# A nanobody against a Cytophagales DUF4286 protein

The starting design is a nanobody (VHH) that lies across helices and strands of its target, a DUF4286 domain-containing protein from Cytophagales. All structures and binding effects here are computed predictions, not measurements.

Target sequence: MILYNITMNVDLRIEREFLRWMKDVHVPDVMNTGLPINNNVLKLLTEIDNGGATYTFQYWFQTMEDFLTYQSRYQSALQQQVADRYTNRYTSFRTLLEEV

Starting design: DVQLVESGGGLVQPGGSLRLSCAASGFTFLISAMGWFRQAPGKEREFIGAIDWFGGRTYYAVSEKGRFTISRDNSKNTLYLQMNSLRPEDTAVYYCAASVWDSLSGKAELYDYWGQGTLVTVSS

Predicted starting complex, target first:
Amino acid sequence: MILYNITMNVDLRIEREFLRWMKDVHVPDVMNTGLPINNNVLKLLTEIDNGGATYTFQYWFQTMEDFLTYQSRYQSALQQQVADRYTNRYTSFRTLLEEV
Amino acid sequence: DVQLVESGGGLVQPGGSLRLSCAASGFTFLISAMGWFRQAPGKEREFIGAIDWFGGRTYYAVSEKGRFTISRDNSKNTLYLQMNSLRPEDTAVYYCAASVWDSLSGKAELYDYWGQGTLVTVSS
Repeated sequence: MILYNITMNVDLRIEREFLRWMKDVHVPDVMNTGLPINNNVLKLLTEIDNGGATYTFQYWFQTMEDFLTYQSRYQSALQQQVADRYTNRYTSFRTLLEEV
Repeated sequence: DVQLVESGGGLVQPGGSLRLSCAASGFTFLISAMGWFRQAPGKEREFIGAIDWFGGRTYYAVSEKGRFTISRDNSKNTLYLQMNSLRPEDTAVYYCAASVWDSLSGKAELYDYWGQGTLVTVSS
């Protein structure tokens, strides 16, 4: 299986609202594309030095082909959805992993 | 693995205009910011400007403000540089660069992927 993992460090002042919107709106929109088969939302507990809260948003795809379809059709627009709402209130990076 | 390919370079007369393109391919989900740099022969690489790929916010080097405009089309994974009122000192190889990090910067070492460059010559 393929894991698409988005790590986000968010401003503490918006943390509660951000997490609620992600869970109520953004994560469902990603899942409603029909390409991911599961998701996890996890909080990083072992942060050493920053001014925010760090979360990982995980989406599982059965195959690389399914992920590449998601990237080509939906990823840009769904990432834009987050940026439109939270510009300058978070930083993020993305990784792609394979279950071994 | 992101590949960047610049195009649109060439010969242009002083006072003219040129639009450069940078097409991104591969794992384009990695791209969070993009920028333009240039290097004239015998000179150090110079930052032109950058764009927050999804937020659309731009940041320009002070010296380039007003003549150059950065834009993007996320649906085509393409970055643009519109250059107006070109001068002989604008002659250089122009590079696009991409960062996995969504912070805007003029520091080249903070960019993870680079194109091969496109030559712009401003001459009579």

Numbering is sequential along each chain, not by an antibody scheme. Residues belong to the binder unless marked as the target's.

In CDR1, the backbones of G26, T28 and F29 hydrogen-bond to target Q71. F27 rests against target L68 and L96, and F29 sits among target Y4, F67, Q71, Q75, R94 and L96. In CDR2, F54 lies along target helix residues S76, Q79 and Q80, while R57 reaches target loop residue N88. In CDR3, W101 and D102 meet the target strand at T91, S92 and F93.

## CDR1 and the CDR3 strand contacts

The mutant with I31N+W101N is predicted to be a far weaker hit than the starting design. I31 only grazes target Q79, whereas W101 lies against target F93, and the mutant cannot be placed reliably. Losing the aromatic contact is a plausible cause, but neither edit is tested alone.

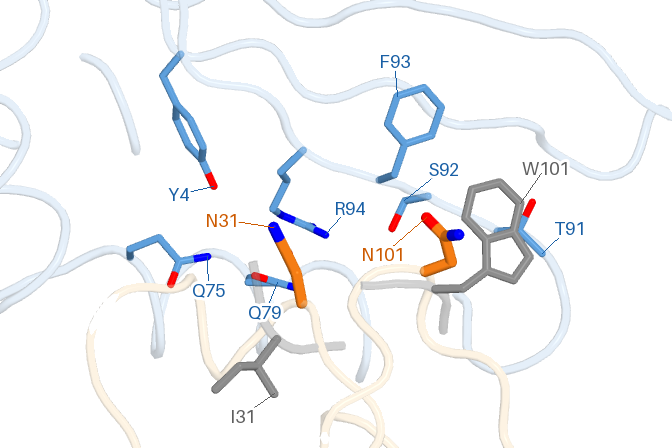
I31N+W101N is overlaid on the earlier pose near target Q79 and F93, with old side chains gray, new ones orange and target residues blue. The close-ups each come from a single predicted structure, whose polar contacts are dashed; a bond that most other predictions lack is treated as absent in the text.

With L30F, the binder is predicted to hold the target far more loosely. L30 makes only marginal contact with target R94, which does little to explain the loss. The mutant has no dependable pose, perhaps because a rigid ring fits poorly here.

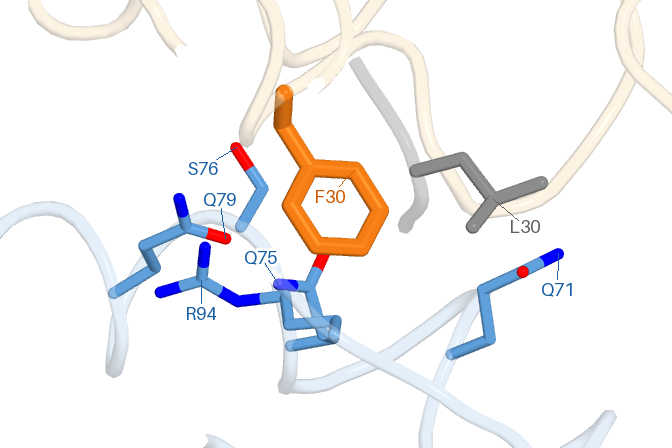
L30F is overlaid on the earlier pose near target Q75, Q79 and R94.

Here S32N is examined, and predicted binding is greatly diminished. S32 sits just within reach of target Q79 and R94, and with asparagine the binding mode becomes uncertain. The larger amide may be hard to accommodate.

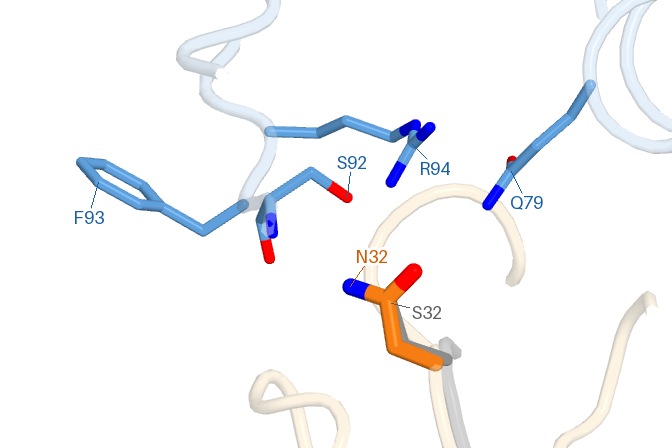
S32N is superposed on the earlier pose beside target Q79 and R94.

The edit under evaluation is D102Q, and it gives a far looser binder in the prediction. D102 contacts target T91 and hydrogen-bonds to target S92, including its backbone. Glutamine, longer and uncharged, may be unable to copy that arrangement, though its own contacts are uncertain. The starting design remains the working design.

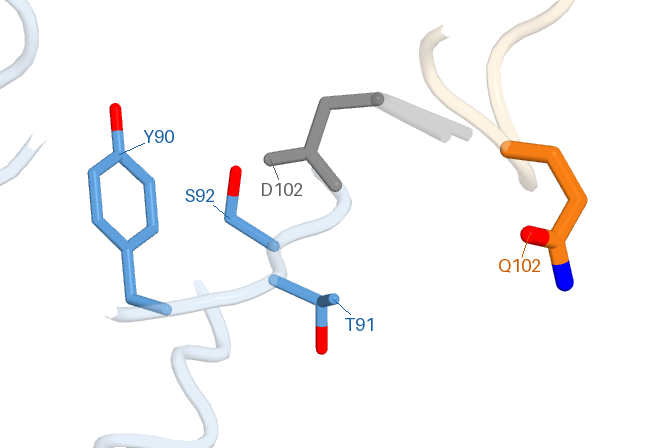
D102Q is overlaid on the earlier pose beside target Y90, T91 and S92.

## CDR2 at the helix and loop

The mutant with F54Y is predicted to be a stronger hit than the working design. The ring still lies against target S76, Q79 and Q80, and the backbone keeps its hydrogen bond to target Q80. Tyrosine adds a hydrogen bond to target Q75, suggesting that a hydroxyl suits this polar helix face. The F29 backbone also gains a bond to target R94. F54Y is carried forward.

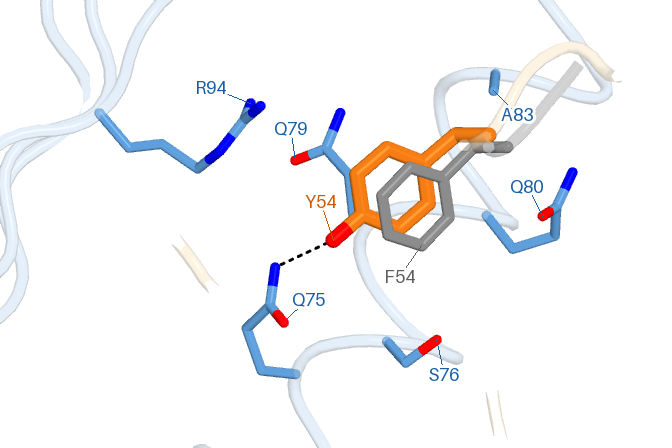
F54Y is shown with target Q75, S76, Q79 and Q80.

With R57L, the binder is expected to hold the target far more loosely. R57 hydrogen-bonds to target N88, which a leucine side chain cannot do. That loss may be responsible, but no trustworthy pose emerges to confirm it.

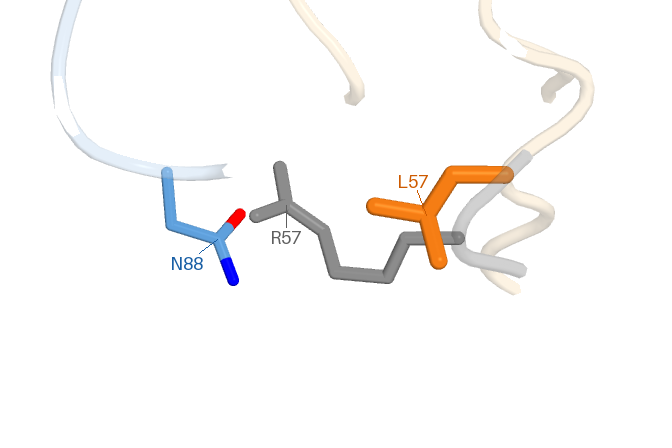
R57L is shown beside target N88.

## Central CDR1 and the other loops

Here L30D is examined, and computed binding is sharply diminished. Leucine's faint contact with target R94 might suggest an opening for a salt bridge, yet the aspartate mutant cannot be positioned with confidence. As phenylalanine also fares badly, both leucine's shape and its nonpolar character may matter.

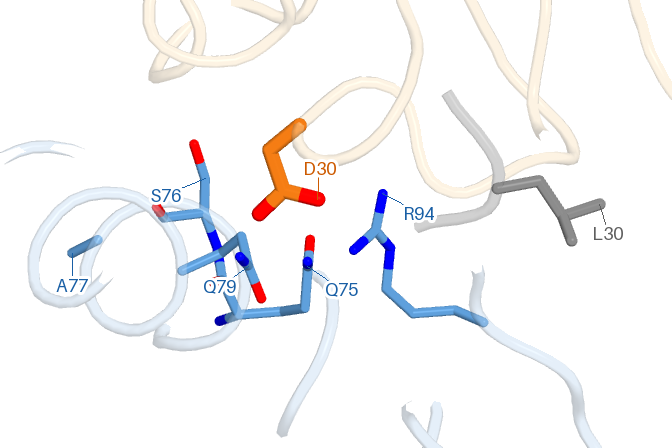
L30D is superposed on the earlier pose near target Q79 and R94.

The pair under evaluation is F29T+G55R, and the result is modelled as a far looser binder. F29 fills a broad site that includes target Y4, F67 and L96, while G55 only brushes target A83. The new contacts are uncertain, so the cost could come from the branched threonine, the bulky arginine or both.

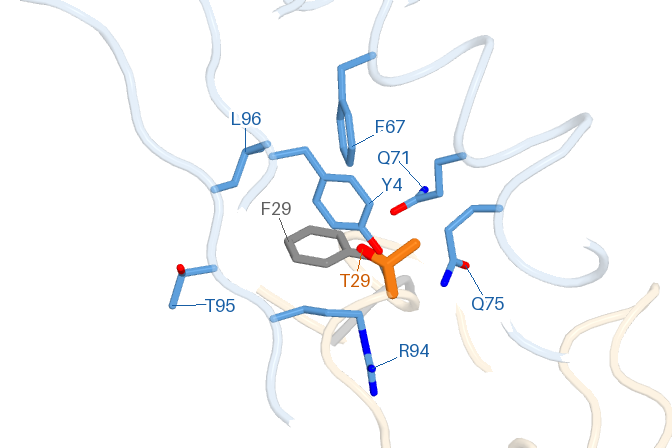
F29T is overlaid on the earlier pose among target Y4, F67, Q71 and L96.

The mutant with R57N+D102F is predicted to be a far weaker hit than the working design. It replaces the side chains that hydrogen-bond to target N88 and S92, and no clear binding mode remains. This agrees with the single edits at these positions, though each edit's share is unknown.

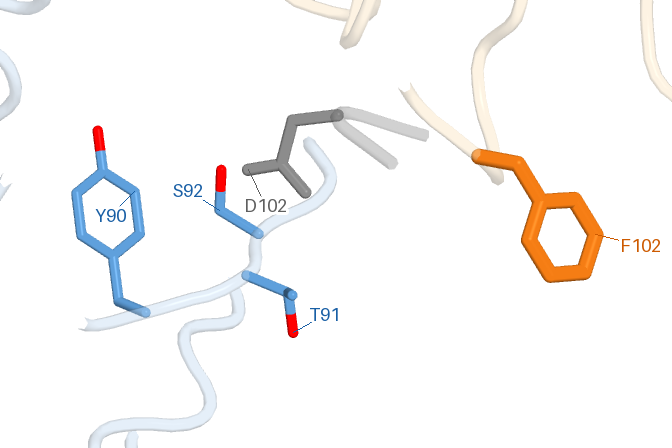
D102F is superposed on the earlier pose beside target T91 and S92.

With L30F, now in the Y54 background, the binder is again predicted to hold the target far more loosely. Leucine still only skims target R94, and the mutant's placement is again unreliable. The gain in CDR2 does not make the ring tolerable.

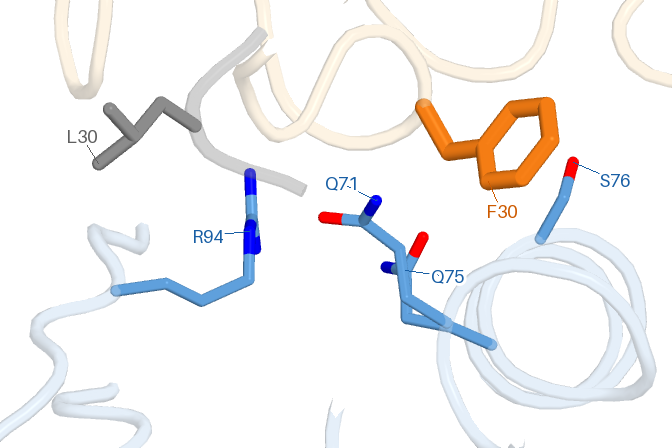
L30F is overlaid on the earlier pose near target Q71, Q75 and R94.

Here T28Y+F29A is examined, and predicted binding is enhanced. Y28 keeps the backbone hydrogen bond to target Q71 and now also rests against that residue. A29 gives up the ring's contacts with target F67, R94, T95 and L96, along with the backbone bond to target R94. It stays against target Y4, Q71 and Q75, and its backbone bonds to target Y4 as well as Q71.

Meanwhile, L30 settles onto target R94, T95 and L96, and Y54 loses its packing against target Q80. The loop appears to reseat, with leucine taking over strand surface that the ring vacates. This mutant cannot divide the credit between its edits, and both join the working design.

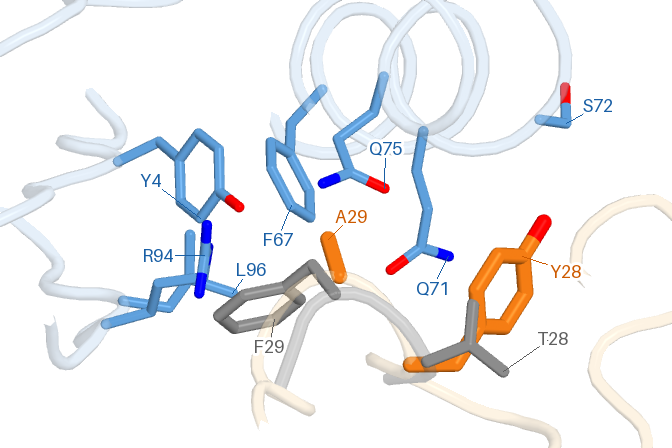
T28Y+F29A is shown with target Y4, Q71, Q75, R94 and L96.

The pair under evaluation is L30F+Y54F, and it yields a far looser binder in the prediction, with no dependable pose. It replaces the leucine now seated on target R94, T95 and L96 and removes the hydroxyl that bonds to target Q75. Earlier single edits disfavor phenylalanine at each position, so both probably contribute.

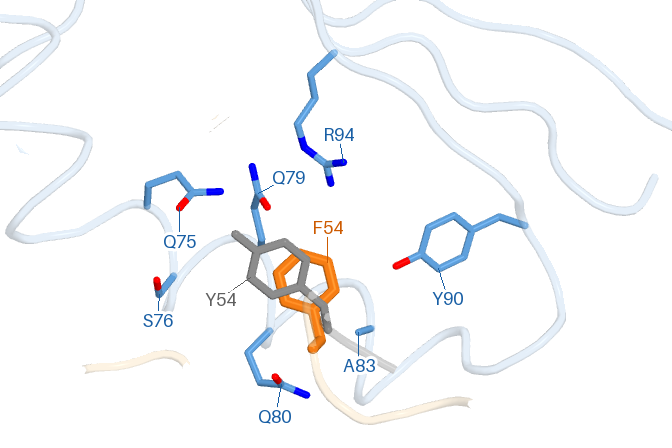
Y54F is shown with target Q75, Q79, Q80 and R94.

## Small residues in CDR2 and CDR1

The mutant with G55D is predicted to be a comparable hit to the working design. Glycine's slight contact with target A83 gives way to aspartate lying against target T87, and R57 gains packing against target N88. The new contacts bring no clear benefit, so G55 stays.

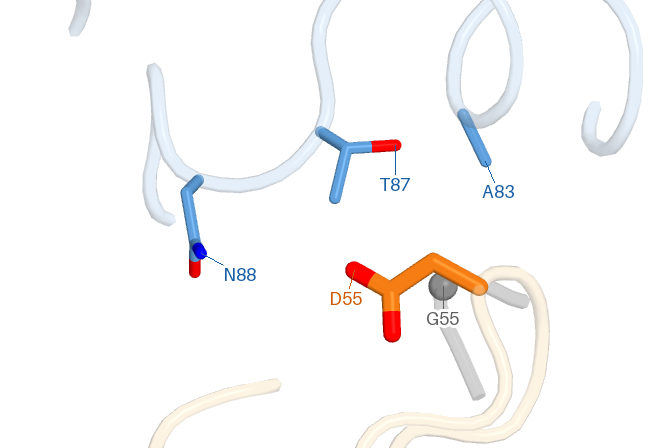
G55D is shown with target A83, T87 and N88.

With S32G, the binder is predicted to hold the target more tightly. In the working design S32 hydrogen-bonds to target R94, which glycine scarcely reaches, and Y54 also loses its packing there. These losses do not explain the gain, though glycine may relieve crowding or let the backbone relax. S32G is carried forward.

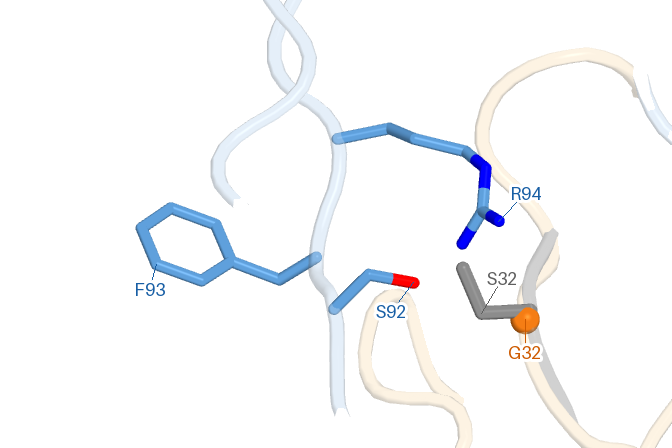
S32G is shown with target S92, F93 and R94.

Here G32Q is examined, and modelled binding is diminished. Unlike glycine, glutamine presses against target R94 and hydrogen-bonds to target Q79 and R94, while Y54 regains packing against target Q80. However, the A29 backbone loses its bond to target Y4. A side chain here may disturb the seating of CDR1, which would also fit the serine and asparagine results.

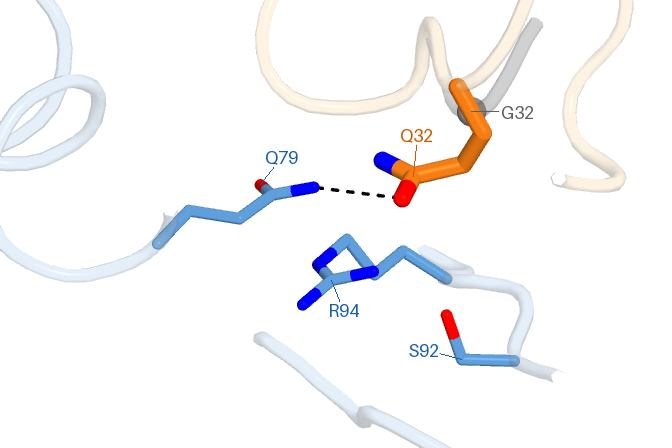
G32Q is shown with target Q79, S92 and R94.

The edit under evaluation is A29F, and the result is computed to be a far looser binder. The restored ring reaches target F67 and L96 and keeps the contacts with target Q71, but alanine's contacts with target Y4 and Q75 disappear. F27 also comes off target L96, although R57 gains packing against target N88. Alanine is thus preferred in this background, perhaps because the ring competes with its neighbors for space.

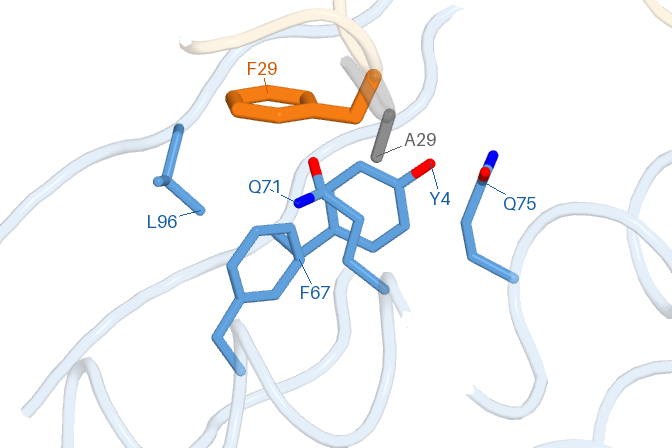
A29F is shown among target Y4, F67, Q71, Q75 and L96.

## The polar helix face

The mutant with Y54R is predicted to be a far weaker hit than the working design. Arginine lies against target Q80 and forms a salt bridge with target D84. It forfeits tyrosine's hydrogen bonds to target Q75 and Q80 and its contacts with target S76 and Q79, and framework N74 loses a bond to target Q80. The charge pair apparently cannot replace a well-seated ring.

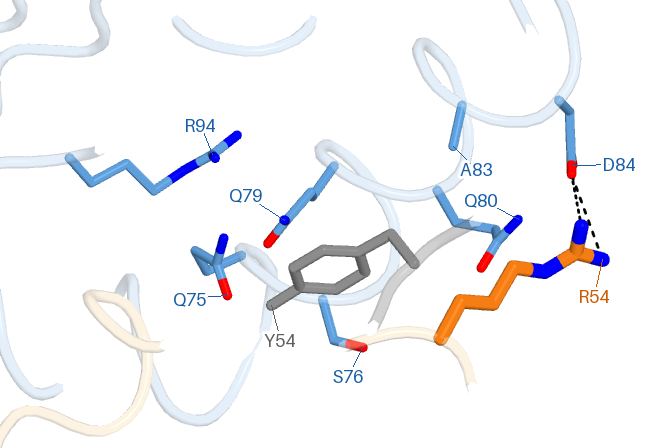
Y54R is shown with target Q75, Q79, Q80 and D84.

With G26P+Y54E, the binder is expected to hold the target far more loosely, and its placement is uncertain. Proline could distort the backbone through which G26 bonds to target Q71, while glutamate removes the ring from target S76 and Q79. The effects cannot be separated, and neither edit is kept.

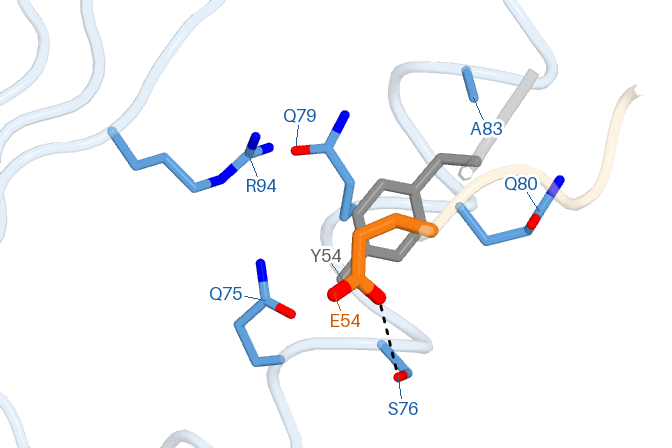
Y54E is shown with target Q75, S76, Q79 and Q80.

## The whole interface

The best design carries T28Y+F29A+S32G+F54Y. It is predicted to bind far better than the starting design, and its interface is modelled with confidence.

Final design: DVQLVESGGGLVQPGGSLRLSCAASGFYALIGAMGWFRQAPGKEREFIGAIDWYGGRTYYAVSEKGRFTISRDNSKNTLYLQMNSLRPEDTAVYYCAASVWDSLSGKAELYDYWGQGTLVTVSS

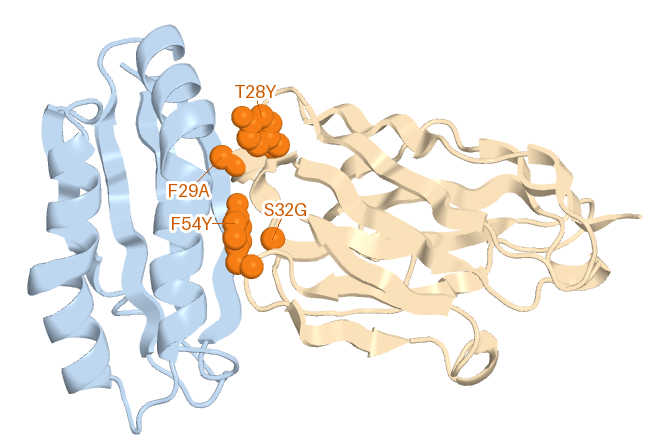
The final complex shows the target in pale blue and the binder in pale orange, with side chains that differ from the start as orange spheres.

The predictions favor a CDR1 whose backbone lies close to the target, with G26, Y28 and A29 bonding to target Q71 and A29 also to target Y4. Alongside Y28, they prefer alanine at 29 and glycine at 32. Nonpolar contact comes from F27 on target M64, L68 and L96, and from L30 on target R94, T95 and L96.

Elsewhere, they favor tyrosine at 54, with its ring along the helix and its hydroxyl toward target Q75, and a short hydrogen-bond acceptor, D102, against target S92. The aromatic W101 on target F93 is worth retaining, though it is never edited alone. So is R57, although its bond to target N88 is absent from the final interface.

The predictions argue against phenylalanine or aspartate at 30, amide side chains at 32, arginine at 54, glutamine at 102 and a ring returned to 29 in the final loop. On this target, an added hydrogen bond or salt bridge can accompany weaker predicted binding when it displaces established contacts.